Student: The target is a bacterial Hpt domain-containing protein: MSSEIIDLDILNELKEIMEDDFDELIETFIDDGQKQVDDLRVAIDASIAPDIRRIAHTLKGSSANLGANALSETCKVLEHDAAEDNLSDANNQYEKIKNAYEAVKASLAENF

The starting minibinder is: SREFKRKVRRILRRLFRRGVEDPRMLQAIKVILYKLLILERRMGGGLSVEELKELFREAAEKAGIEVSDDEIDFIIAEFV

Predicted starting complex, target first:
Amino acid sequence: MSSEIIDLDILNELKEIMEDDFDELIETFIDDGQKQVDDLRVAIDASIAPDIRRIAHTLKGSSANLGANALSETCKVLEHDAAEDNLSDANNQYEKIKNAYEAVKASLAENF
Amino acid sequence: SREFKRKVRRILRRLFRRGVEDPRMLQAIKVILYKLLILERRMGGGLSVEELKELFREAAEKAGIEVSDDEIDFIIAEFV
């Protein structure tokens, strides 16, 4: 059973120890993550590297904190590219981030 | 456990009083503290204050939040 999308072992332990705080954590991640994916599309369309970097940094961090390591790694790539003012692959990286985010959201809905 | 939840909530409340008011930062700190509790349970205790500080610092960097050394010292002093 692969945890490439999200680390279910850590999330199940967090659910146990956090009790009702866990539901808030998941709800906040989904709501904020959707906005970040949407805002990332806008920032890329506008070619605003500082905004792209900031948004990717935020999603990278929240993904890592939740155990969504694949999503976090994809965000890290775009963050680093934007920090170098290199947007040549930004559309491709956005698609990877969007797909990874959707996979995380689906896994959370199925398991929690 | 209720004991762990009370400890975490007390730490966050005291951080708020110290000026750490950003809800996203507080949420990230909350998750990191629960992860440290999980790790300590897995290892059967035995993590030193300095090890806990380093683990917190690394987790904060991964979570994308900036927490000063003074705040890390405070957090870990309350955690232990």

Every structure and effect on binding here is a computed prediction, plausible but unmeasured.

What does Q27T+A28N do to the binder's affinity for the target?

Tutor: Nothing meaningful is predicted, so the starting design remains the template, our best so far. In the binder's second helix, N28 gains hydrogen bonds to target N65, but the shorter T27 slips away from target L25, and binder R9 loses its salt bridge to target D21. Gains and losses may cancel.

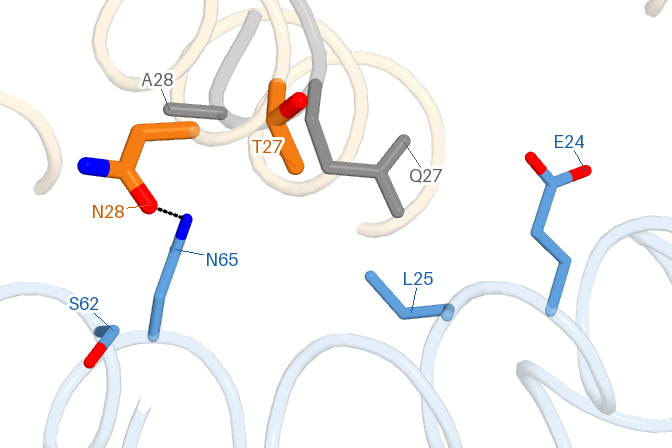
Q27T+A28N near target L25 and N65, with old side chains gray, new ones orange and target residues blue. Each close-up shows one of several predicted models, with close polar atoms joined by dashes; the description keeps to bonds found in a majority of the models.

Student: What's the binding outcome of Q27F+A28L?

Tutor: A predicted reduction. F27 packs against target L25 and T28, and L28 against target N65, but binder F4, R9 and V31 lose contacts. The added bulk may shift the helix out of place.

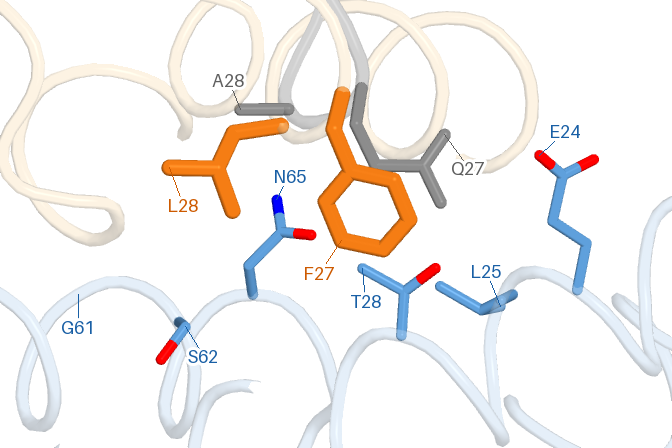
Q27F+A28L near target L25, T28 and N65.

Student: Which binds more tightly, the R9H+Y34W variant or the template?

Tutor: The template, in the model. H9, in the first helix, trades a salt bridge to target D21 for a hydrogen bond. W34, in the second, still rests on target I17 and M18, but binder F4, K5 and K35 lose contacts, perhaps displaced by the larger ring.

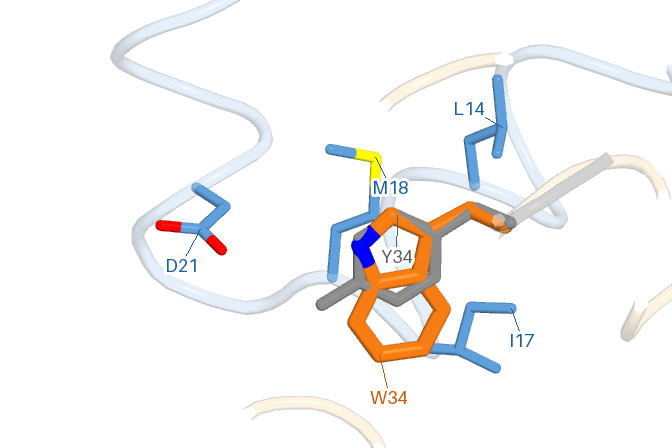
Y34W near target I17 and M18.

Student: Would you keep A28Y+K35D or drop it?

Tutor: Drop it; predicted binding suffers badly, and no reliable complex emerges. Binder K35 lies against target L14 and hydrogen-bonds to the backbone of target N65. Aspartate lacks that reach and cannot donate the bond, while Y28 may crowd the same region.

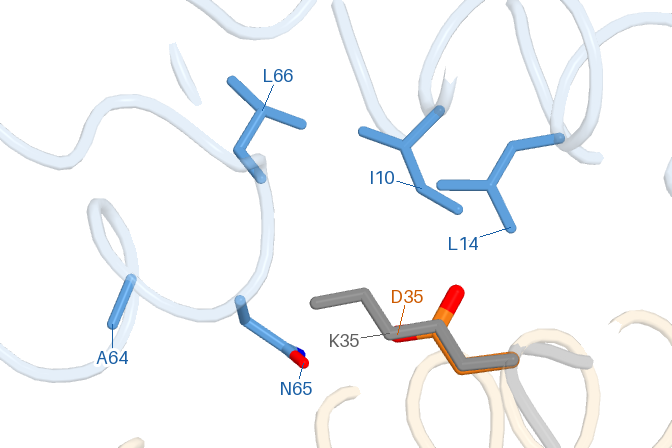
K35D overlaid on the template's pose, near target L14 and N65.

Student: What would you anticipate from K30E+F74E?

Tutor: A steep predicted decline, with no dependable placement. Binder K30 only grazes target M18, D21 and E24, but glutamate there could repel the two acids. Binder F74, in the fourth helix, makes no steady target contact, so charging it might instead disturb the fold.

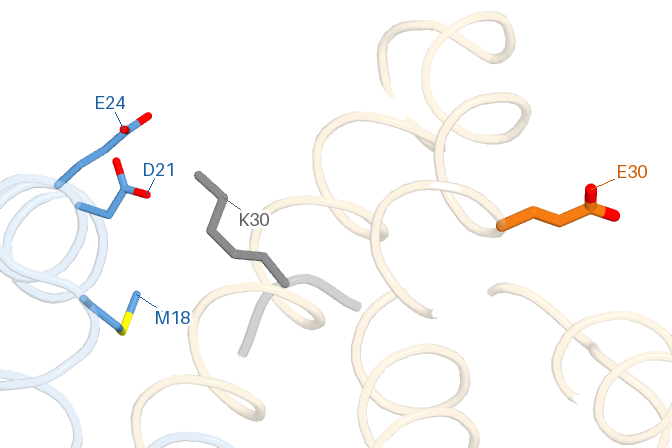
K30E overlaid on the template's pose, near target D21 and E24.

Student: How does S1G+Y34D affect affinity?

Tutor: It lowers predicted affinity sharply, leaving the binding mode uncertain. Binder S1, at the chain's tip, hardly meets the target. The likelier cause is swapping the Y34 ring for a charge against the hydrophobic target I17 and M18.

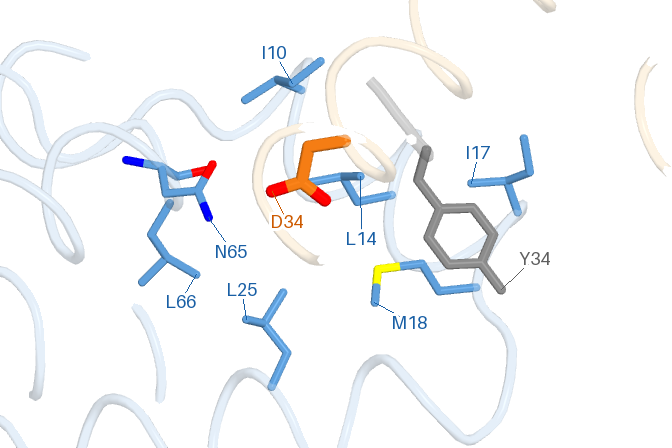
Y34D overlaid on the template's pose, near target I17 and M18.

Student: What's the outcome of R9W+K30R?

Tutor: A large predicted reduction, without a trustworthy pose. Tryptophan cannot reproduce the salt bridge from binder R9 to target D21, and its bulk may fit poorly. R30 preserves the charge, though it could also contribute to the loss.

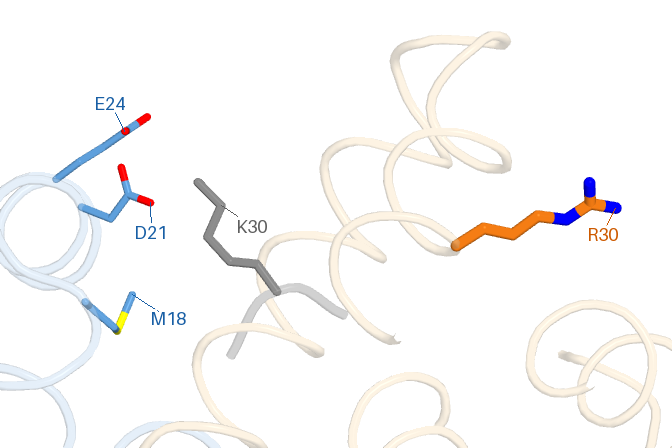
K30R overlaid on the template's pose, near target M18, D21 and E24.

Student: Which binds more tightly, the F4I+L55M variant or the template?

Tutor: The variant is predicted to, and becomes the template. I4 packs on target I17 as the phenylalanine did, while position 55, in the third helix, stays off the interface. Binder K5 gains a salt bridge to target E19, and binder K35 another hydrogen bond to target N65. The binder may sit better, but neither mutation can be credited alone.

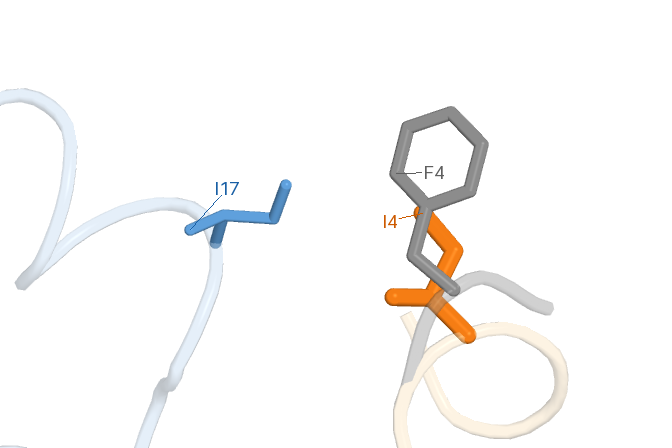
F4I beside target I17.

Student: Keep or drop L37K+R42G?

Tutor: Drop it; predicted binding falls steeply and no convincing complex forms. In the second helix, K37 puts a charge where leucine met target I17. G42 removes a salt bridge to target E13 and may loosen the helix.

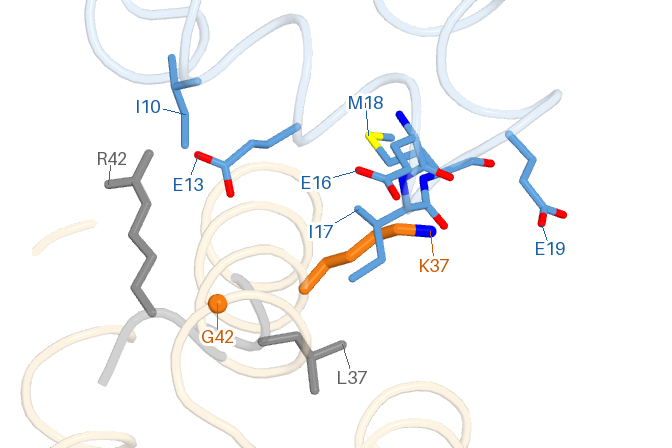
L37K+R42G overlaid on the template's pose, near target E13 and I17.

Student: What would you expect from R9Y+V31F?

Tutor: A large computed decline. Y9 exchanges the salt bridge to target D21 for packing and a hydrogen bond. F31 keeps valine's contacts with target L25 and N65 and also reaches target L14. Yet binder K5, R24 and A28 lose contacts, suggesting that the larger rings disturb the fit.

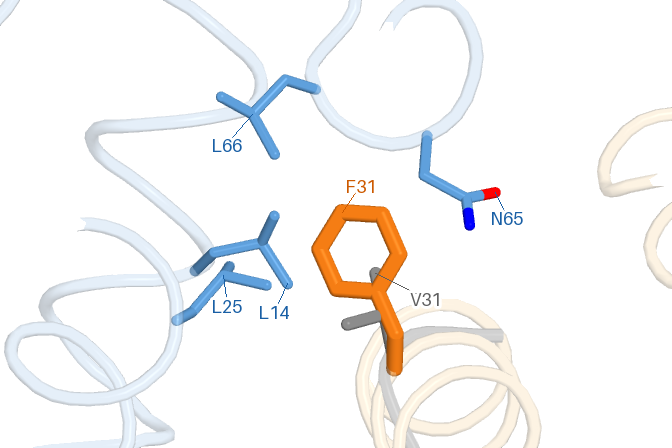
V31F near target L14, L25 and N65.

Student: What does K35N+R41Y do to affinity?

Tutor: It lowers it greatly, by prediction. N35 only skims target I10, L14 and N65, giving up lysine's packing and hydrogen bonds. Binder R41 merely brushed target E16, and Y41 finds no steady partner. Shortening position 35 is the likelier cause.

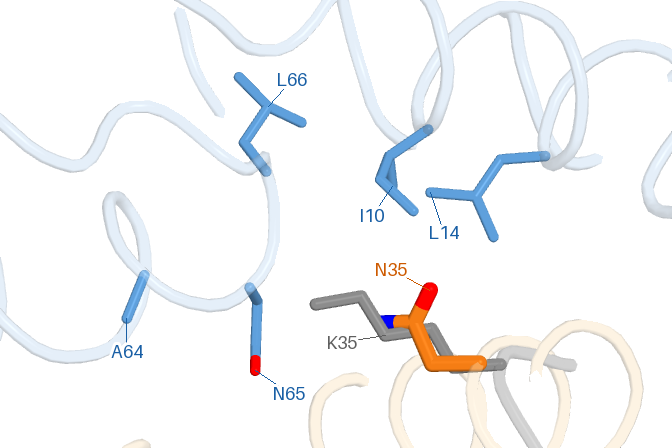
K35N near target I10, L14 and N65.

Student: What's the binding outcome of L37A+G64S?

Tutor: A predicted improvement, making this the template. In a binder loop, G64 had a backbone hydrogen bond to target H57; S64 packs against that residue and bonds to the backbones of target H57 and G61. A37 nearly lets go of target I17, so leucine's packing seems dispensable. Serine plausibly supplies the gain, though the mutations aren't tested separately.

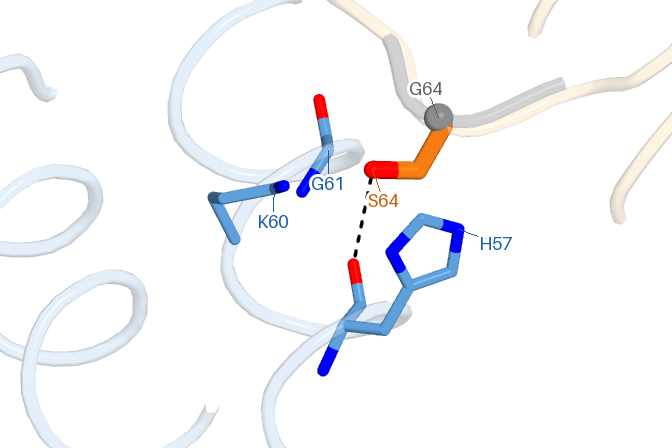
G64S near target H57 and G61.

Student: Which binds more tightly, the K5R+Y34F variant or the template?

Tutor: The predictions favor the variant, our new template. R5, in the first helix, loses lysine's salt bridge to target D20 but keeps the one to E19. It also packs on target M18 and E19 and hydrogen-bonds to the backbone of target I17. F34 stays on target I17 and M18, giving up a hydrogen bond to target D21, and binder K35 now reaches target I10. Closer packing may outweigh the lost polar contacts.

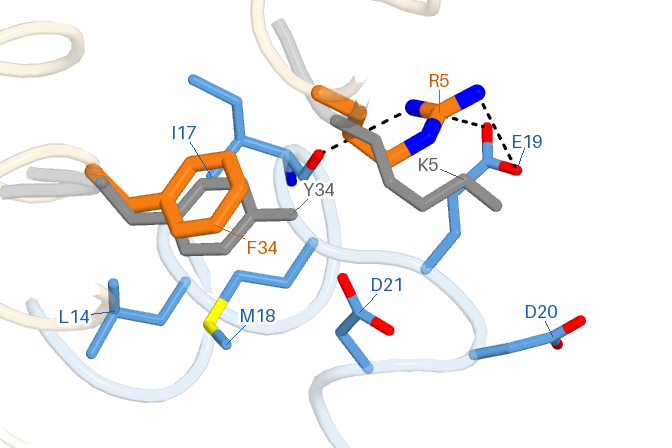
K5R+Y34F near target I17, M18, E19 and D21.

Student: Would you keep F34L+I38F?

Tutor: No; modelled binding suffers greatly, with no credible pose. Binder F34 covers target I17 and M18, while binder I38 fits against target E13, L14 and I17. Both replacements are hydrophobic, so shape presumably matters on this patch.

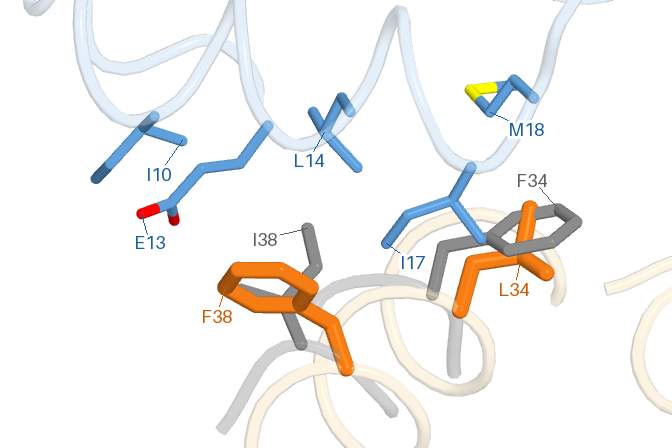
F34L+I38F near target E13, L14, I17 and M18.

Student: What would you anticipate from R41I+R42Q?

Tutor: Essentially no predicted change, so the template stands. Position 41 remains peripheral, and Q42 replaces the salt bridge to target E13 with a hydrogen bond, which apparently suffices. Binder K30 takes over from R9 in pairing with target D21.

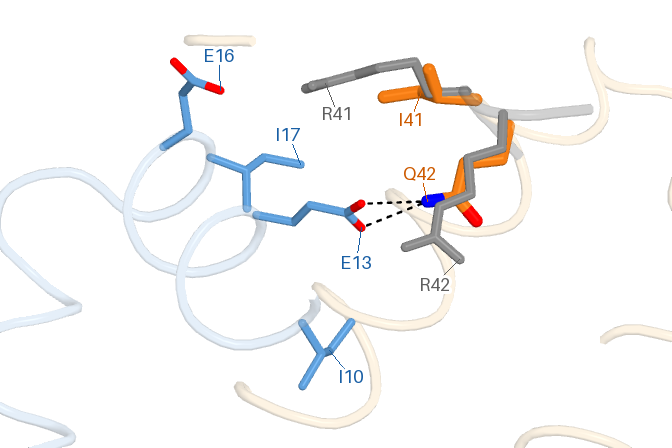
R41I+R42Q near target E13, E16 and I17.

Student: What does V31K+R41L do to affinity?

Tutor: Predicted affinity plunges, and the placement becomes unreliable. Binder V31 nestles against target L25 and N65, where a long, charged lysine probably fits badly. Position 41 has just tolerated isoleucine, making L41 the less likely cause.

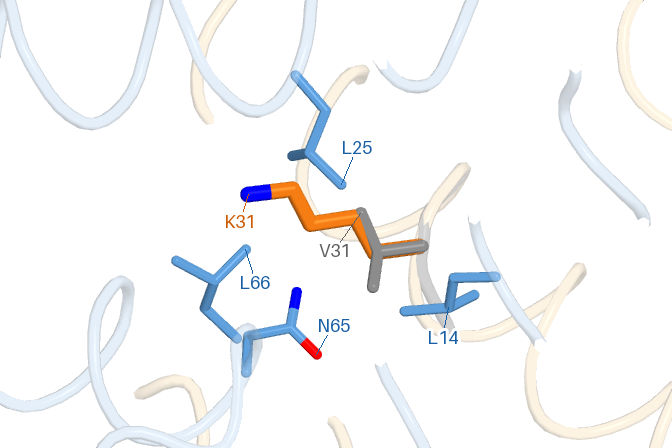
V31K overlaid on the template's pose, near target L25 and N65.

Student: What's the outcome of R5Y+F34W?

Tutor: A large predicted reduction. Y5 contacts target D21, abandoning arginine's hold on target I17, M18 and E19. W34 retains its packing partners, but binder K35 loses target L14, as in the earlier tryptophan 34 step. That ring may be too large, though losing R5 could matter as much.

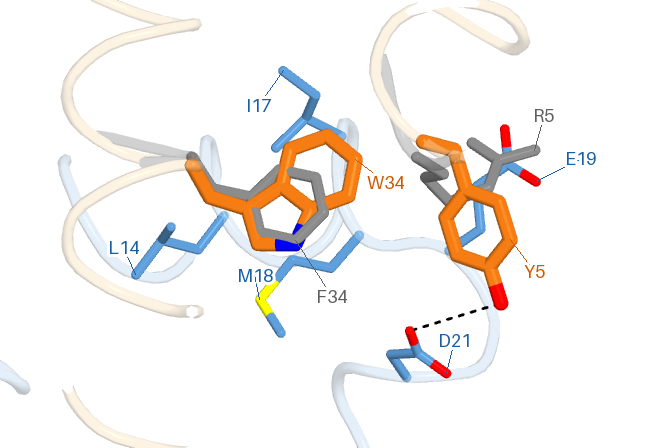
R5Y+F34W near target I17, M18, E19 and D21.

Student: Which design is best overall?

Tutor: The template carrying F4I+K5R+Y34F+L37A+L55M+G64S. It is predicted to bind far better than the start, with a confidently modelled interface.

Its sequence is: SREIRRKVRRILRRLFRRGVEDPRMLQAIKVILFKLAILERRMGGGLSVEELKEMFREAAEKASIEVSDDEIDFIIAEFV

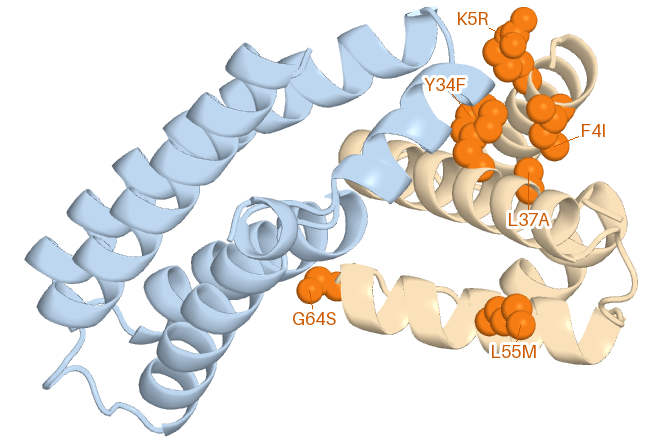
The final complex, with the target pale blue, the binder pale orange and changed side chains as orange spheres.

Student: So what does this target want from a binder?

Tutor: The predictions favor well-fitted hydrophobic side chains against target L14, I17, M18 and L25: binder I4, V31, F34 and I38. Binder K35 supplies a long chain across target I10 and L14, ending in hydrogen bonds to target N65. Around that core, they favor binder R5 at target E19, R9 at target D21, arginine or glutamine at 42 facing target E13, and a small hydrogen-bonding S64 by target H57 and G61. Alanine suffices at binder position 37.

They disfavor charges at binder positions 31, 34 and 37, an acid at 30, shortening K35, and bulky rings at 5, 9, 31 and 38 or tryptophan at 34. Since the mutations come in pairs, each single-position preference remains an inference.